# Designing a nanobody against a DUF4258 domain-containing protein

The target is a bacterial DUF4258 domain-containing protein, or one domain of it: MDEYEFKIHSFDLLEERKIPKEWIFNTLNLPDKIEYNDDNTVHYIKTILEFGNRYLRVVVNPATKPKKIITFFFDRRIKEI

The starting nanobody, numbered sequentially along its chain like the target: QVQLVESGGGLVQAGGSLRLSCAASGYTSSIIVMGWFRQAPGKEREGVAAMDTGSGRPLYADSVKGRFTISRDKGKNTVYLQMDSLKPEDTATYYCAAIYDDGGGYYSVQWGQGTQVTVSS

Backbone model:
Amino acid sequence: MDEYEFKIHSFDLLEERKIPKEWIFNTLNLPDKIEYNDDNTVHYIKTILEFGNRYLRVVVNPATKPKKIITFFFDRRIKEI
Amino acid sequence: QVQLVESGGGLVQAGGSLRLSCAASGYTSSIIVMGWFRQAPGKEREGVAAMDTGSGRPLYADSVKGRFTISRDKGKNTVYLQMDSLKPEDTATYYCAAIYDDGGGYYSVQWGQGTQVTVSS
């Protein structure tokens, strides 16, 4: 995680969601899909095979060094990648 | 295990200053972020400031930018919140929090017990 930094809201996200750090790292480092949004965020998406093939979305602000993790969640809107 | 103890709270007049301390103990090498939160009665807990323990880079809520400063002891596991130009609206219980690597594959959060800050007009 040296390239990435948590923000203040990450405390609540981590406490509520209990997402393994390996899934976050794998999504950032080996995504299945990357989306470059108009709001200047980058979304990394990975299918988590060990969690029922659910899609983990990690949203990043790339404008800083290290890059800032804004949020992460399982995106139920995704039907296929 | 990580444990956090806050100190430095108290009663202060508006416009005054306080310095909060948060001492971490236990497996402190696992801590990756330390931060400050506050909660006023009847309100949701809100983030105030945070610091990455590797880079030392601070982050602030908009409501405290320019008035509050997060810092740390070099080589120690204590973070500080310098609170200047205090307003009655800053009255709250202030909590220290840490994100740490729990050794079981997760980032987890540890909370302190809180310290009261009361700002009178």

All structures and outcomes below are computational predictions, and none has been tested in the laboratory.

## The CDR loops

Y106K, in the binder's CDR3, is expected to hurt. Neither the starting design nor this mutant can be placed reliably on the target, so contacts cannot explain the result. The starting sequence remains the working design.

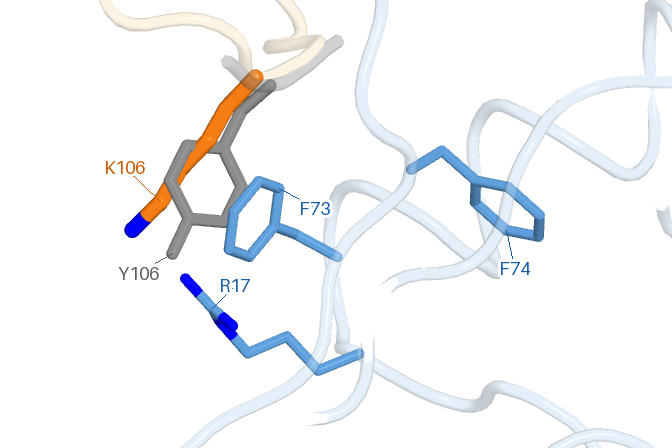
Y106K near target Arg17, Phe73 and Phe74, with the earlier binder laid onto the new pose and, as in all close-ups, the old side chain gray, the new one orange and target residues blue. In every panel, a dashed line is a polar contact in that particular model; the text counts only contacts that most of the models share.

The CDR2 pair D52L+L59M is also expected to hurt. It makes the loop more hydrophobic, but the binding mode is still uncertain, and both mutations are dropped.

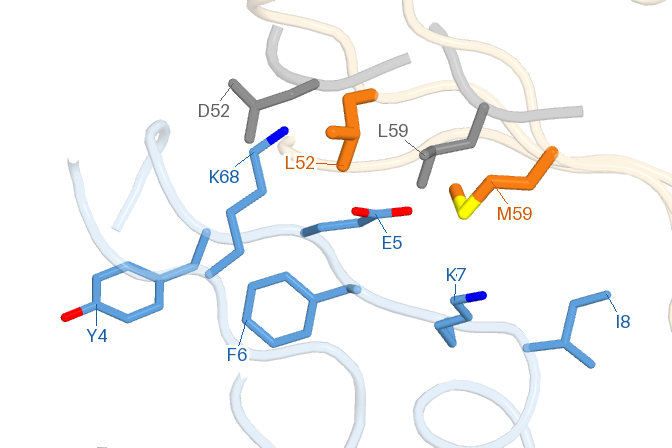
D52L+L59M beside target Glu5, Phe6, Lys7 and Ile8.

With A50G+I99E, in CDR2 and CDR3, predicted binding again falls below that of the start. The pair removes a methyl group and replaces a hydrophobic side chain with an acid, but there is no trustworthy pose in which to judge either change.

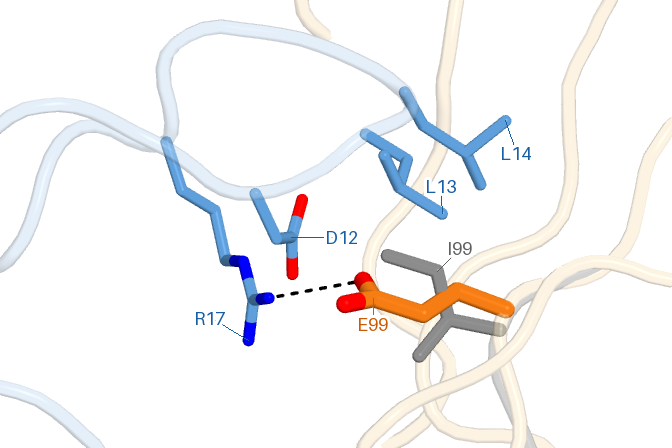
I99E near target Asp12, Leu13, Leu14 and Arg17, with the earlier binder laid onto the new pose.

V33I+L59E, in CDR1 and CDR2, is expected to help greatly and becomes the working design. A well-defined complex now appears. The binder's Ile33, one carbon larger than valine, rests against target Phe6 and Phe11. Its Glu59 lies along target Lys7 and Ile8 and hydrogen-bonds to the Ile8 backbone, which a leucine side chain cannot do. Either mutation, or both, could account for the gain.

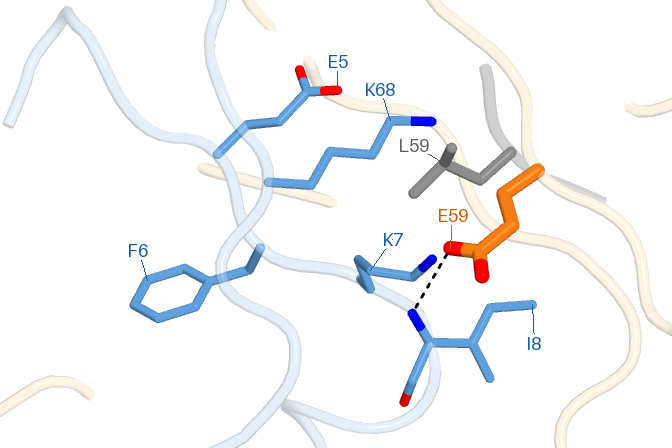
L59E beside target Glu5, Phe6, Lys7, Ile8 and Lys68.

## CDR3 and the surface around target Lys21

Y106L+Y107E is expected to hurt badly, and the complex loses its definition. In the working design, binder Tyr106 covers the target loop of Lys18, Ile19 and Pro20, while Tyr107 sits against target Phe6, Leu14, Lys21 and Phe25. A carboxylate probably suits that largely hydrophobic site poorly, although the loss of the ring at 106 may also contribute.

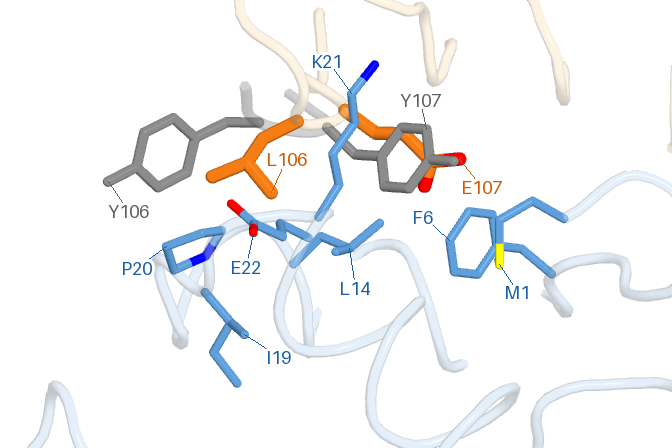
Y106L+Y107E laid onto the earlier pose, near target Phe6, Leu14, Ile19, Pro20 and Lys21.

A large loss is likewise expected from D101F, which leaves no reliable pose. Binder Asp101 forms a salt bridge with target Lys21. Phenylalanine cannot replace that charge pairing, which suggests that the bridge helps to anchor CDR3.

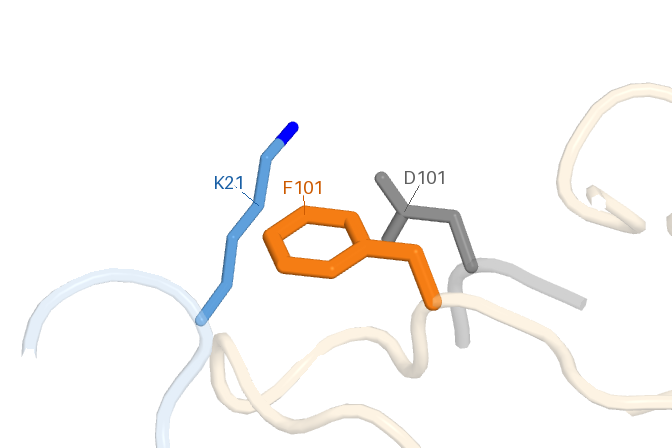
D101F beside target Lys21.

## CDR2 and the strand at target Glu5

D52N is expected to help substantially and joins the working design. Binder Asp52 lies against target Glu5, bringing two negative charges together. Asparagine keeps that contact with nearly the same shape but no charge, and it adds a hydrogen bond to the backbone of target Phe6. Both the relief of repulsion and the new bond probably contribute.

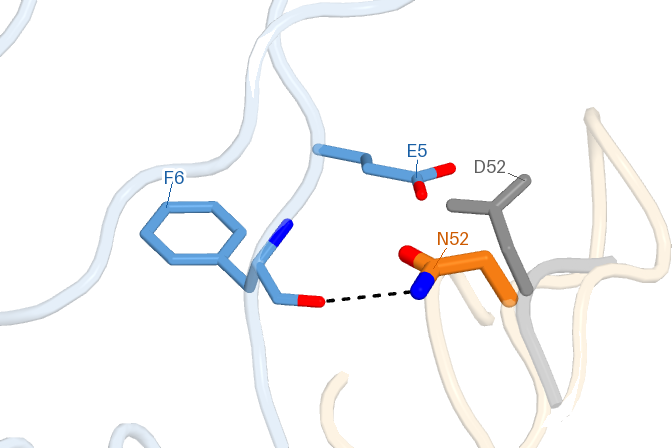
D52N beside target Glu5 and Phe6.

## Side chains around target Phe11

I33T is expected to hurt considerably. Threonine still touches target Phe11, as isoleucine does, but binder Asn52 loses its bond to the target's Phe6 backbone. Two new contacts, a salt bridge from binder Glu59 to target Lys7 and packing of binder Ile99 on target Phe6, do not compensate. A smaller, polar side chain seems a poor cover for the Phe11 ring.

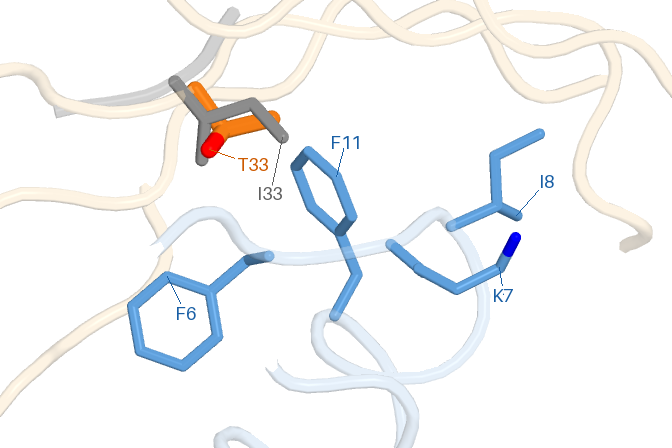
I33T among target Phe6, Lys7, Ile8 and Phe11.

I99P is expected to hurt, though less severely. Binder Ile99 spans Ser10, Phe11 and Leu14 on the target helix, whereas proline reaches only the latter two. Binder Asn52 and Ser55 lose their hydrogen bonds to target Phe6 and Glu5. Meanwhile, binder Arg45 switches its salt bridge from target Glu15 to Asp12, and binder Glu59 pairs with target Lys7. The short, rigid proline may alter how the whole nanobody sits.

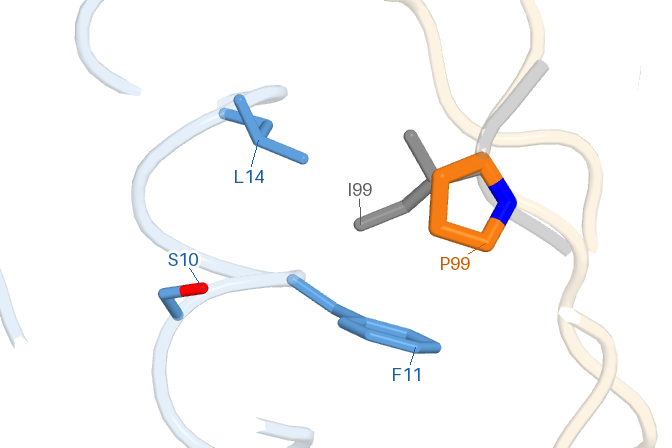
I99P against target Ser10, Phe11 and Leu14.

## Hydrophobic contacts of CDR3 and CDR1

Y107L is expected to make little difference and is not kept. Leucine retains the tyrosine's contacts with target Phe6, Leu14 and Lys21, loses Phe25, and gains a main-chain hydrogen bond with target Ile19. Binder Val109 picks up target Leu14, while binder Arg45 loses its bridge to target Glu15. Hydrophobic bulk appears sufficient at 107, even without a ring.

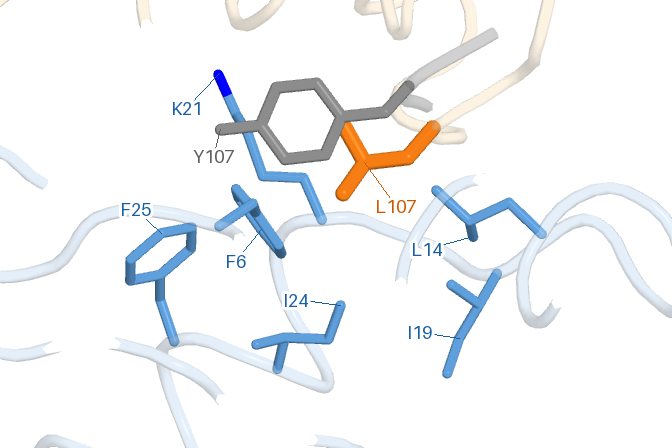
Y107L among target Phe6, Leu14, Ile19, Lys21 and Phe25.

I33L+A98L leaves predicted binding about level, so the working design stands. Binder Leu33 touches target Phe6 as well as Phe11, the partner of Ile33, and position 98 only grazes Phe11 with either side chain. Unless the two effects cancel, leucine is an adequate substitute at 33.

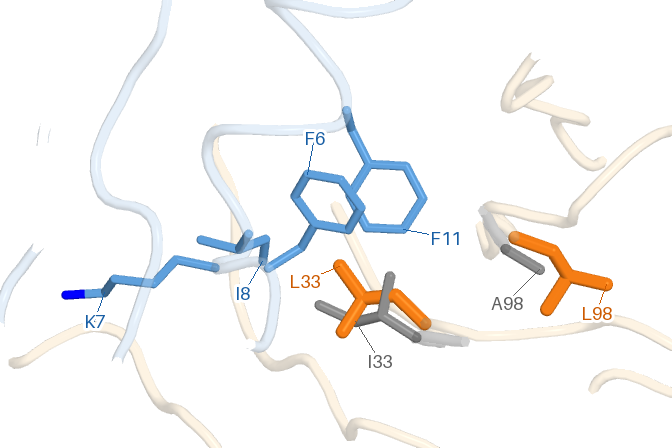
I33L+A98L near target Phe6, Lys7, Ile8 and Phe11.

S55I+I99H is expected to hurt a great deal and yields no dependable complex. Isoleucine at binder position 55 lacks the hydroxyl that bonds to target Glu5. Histidine at 99 puts a polar ring where isoleucine fits against target Ser10, Phe11 and Leu14. Either change could be responsible.

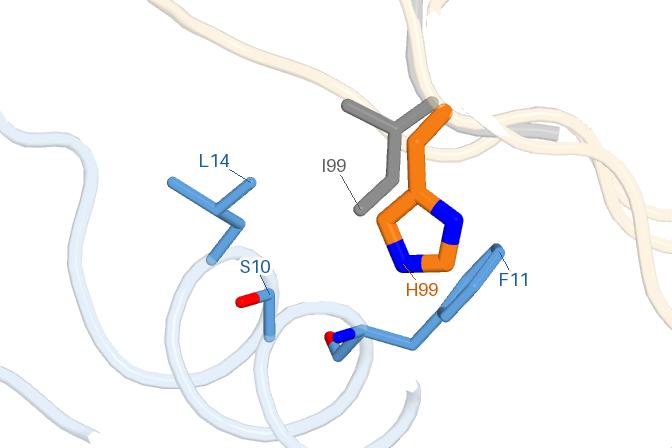
I99H laid onto the earlier pose, beside target Ser10, Phe11 and Leu14.

For Y107R, too, the expected harm is large and the pose becomes uncertain. Arginine would bring a positive charge among target Phe6, Leu14 and Phe25, and next to the similarly charged Lys21. Since leucine is tolerated here, the likely problem is the charge rather than the missing ring.

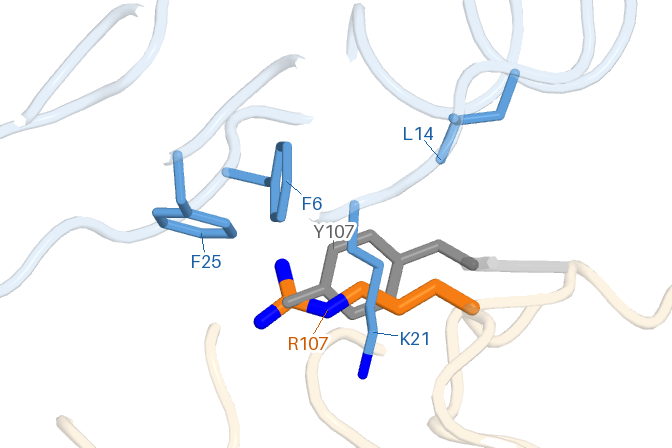
Y107R laid onto the earlier pose, among target Phe6, Leu14, Lys21 and Phe25.

## CDR2 near target Lys65 and Lys68

R57Q is expected to help and is carried into the working design. Binder Arg57 forms a salt bridge with target Glu5 and a hydrogen bond to the target's Lys65 backbone. Glutamine gives up the bridge, keeps the backbone bond and adds a hydrogen bond to target Lys68. Binder Ile33 also gains contact with target Lys7, and binder Ser55 bonds to target Glu5 through its backbone. With two lysines nearby, a neutral amide may be worth more than the salt bridge.

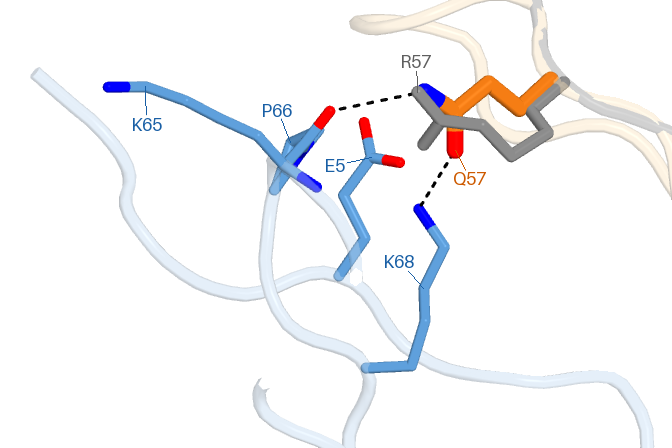
R57Q among target Glu5, Lys65, Pro66 and Lys68.

## The binder's surface facing the target helix

A50K+V109I is expected to hurt sharply, with no convincing pose remaining. Binder Ala50 sits against target Ile8, and binder Val109 against target Phe11 and Glu15. A long, charged lysine in the alanine's place is the more obvious suspect, but the extra carbon at 109 cannot be excluded.

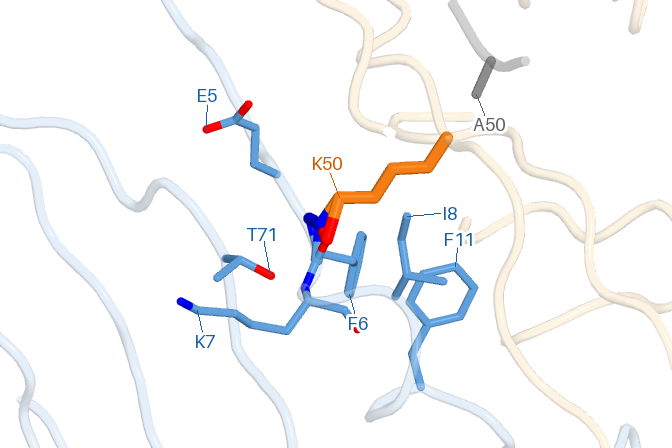
A50K near target Phe6, Lys7, Ile8 and Phe11.

G35K, in CDR1, is expected to hurt greatly as well. Glycine has only a marginal contact with target Phe11, whereas lysine bonds to the target's Ile8 backbone and forms a salt bridge with its Asp12. The pose shifts, however: binder Ile33 leaves target Lys7 and Phe11, and binder Phe37 leaves target Ile8. Binder Tyr107 finds new contacts with target Phe11, Ile19 and Ile24, but these do not make up the loss. The lysine apparently occupies space needed for close packing.

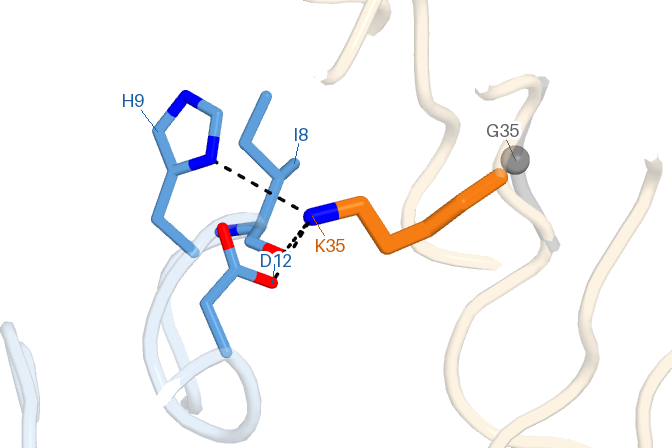
G35K near target Ile8, His9 and Asp12, with the earlier binder laid onto the new pose.

## The aromatic pair in CDR3

Y106F is expected to be neutral and is not adopted. Phenylalanine covers target Lys18, Ile19 and Pro20 just as tyrosine does, so the hydroxyl seems dispensable.

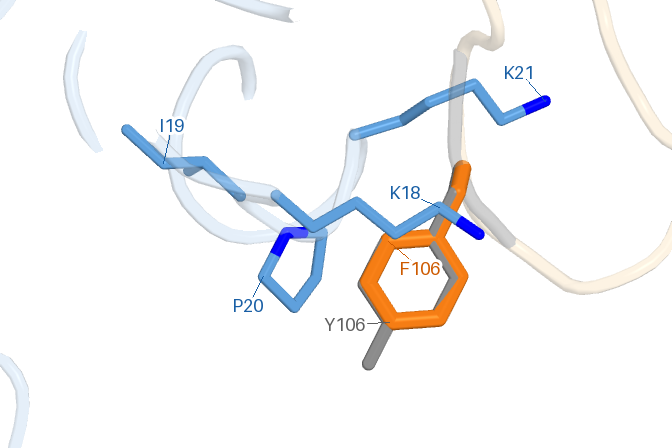
Y106F beside target Lys18, Ile19, Pro20 and Lys21.

No appreciable change is expected from Y107F either, and tyrosine stays. Phenylalanine keeps the contacts with target Phe6, Leu14 and Lys21 and also reaches Phe25. As with leucine, the result suggests that hydrophobic packing matters here and the hydroxyl does not.

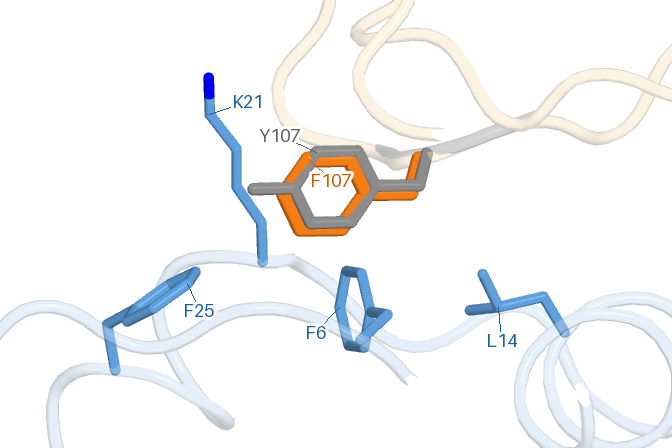
Y107F among target Phe6, Leu14, Lys21 and Phe25.

## What the target asks of a binder

The best design carries V33I+D52N+R57Q+L59E. It has a confidently modelled interface and is predicted to bind far better than the start.

Its sequence is: QVQLVESGGGLVQAGGSLRLSCAASGYTSSIIIMGWFRQAPGKEREGVAAMNTGSGQPEYADSVKGRFTISRDKGKNTVYLQMDSLKPEDTATYYCAAIYDDGGGYYSVQWGQGTQVTVSS

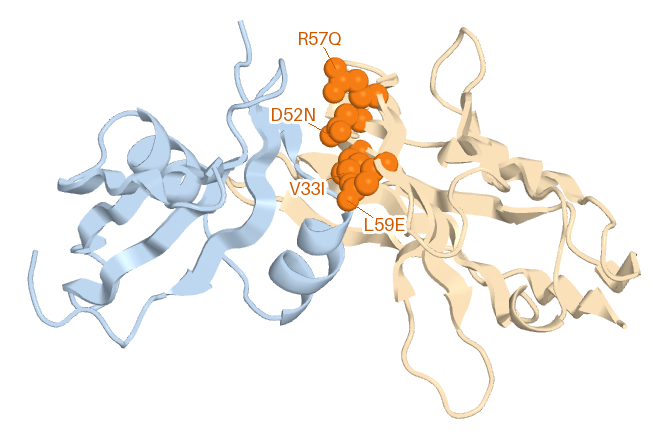
The final complex, with the target pale blue, the binder pale orange and the side chains that differ from the start shown as orange spheres.

The predictions favor close hydrophobic cover of target Phe6, Ile8, Phe11 and Leu14. On the binder, this means isoleucine or probably leucine at 33, isoleucine at 99, and tyrosine, phenylalanine or leucine at 107, supported by Ile32, Phe37, Ala50, Ala97 and Val109. Glycine leaves useful room at 35, and either tyrosine or phenylalanine at 106 covers the target's Lys18–Pro20 loop.

Around this core, they favor polar groups matched to their neighbours. Neutral amides at binder positions 52 and 57 suit the region of target Glu5, Lys65 and Lys68, while binder Ser55 and Glu59 bond to target Glu5 and the Ile8 backbone. Binder Asp101 pairs with target Lys21, and the framework's Arg45 and Trp111 engage target Glu15.

The changes to avoid in the binder are an acid at 52, a charge at 107, threonine at 33, proline at 99, lysine at 35 and loss of the acid at 101. Lysine at 50 and polar residues at 99 are also suspect, although they appear only in double mutants. On this target, an added salt bridge is not predicted to repay a disturbance of the packing around Phe11.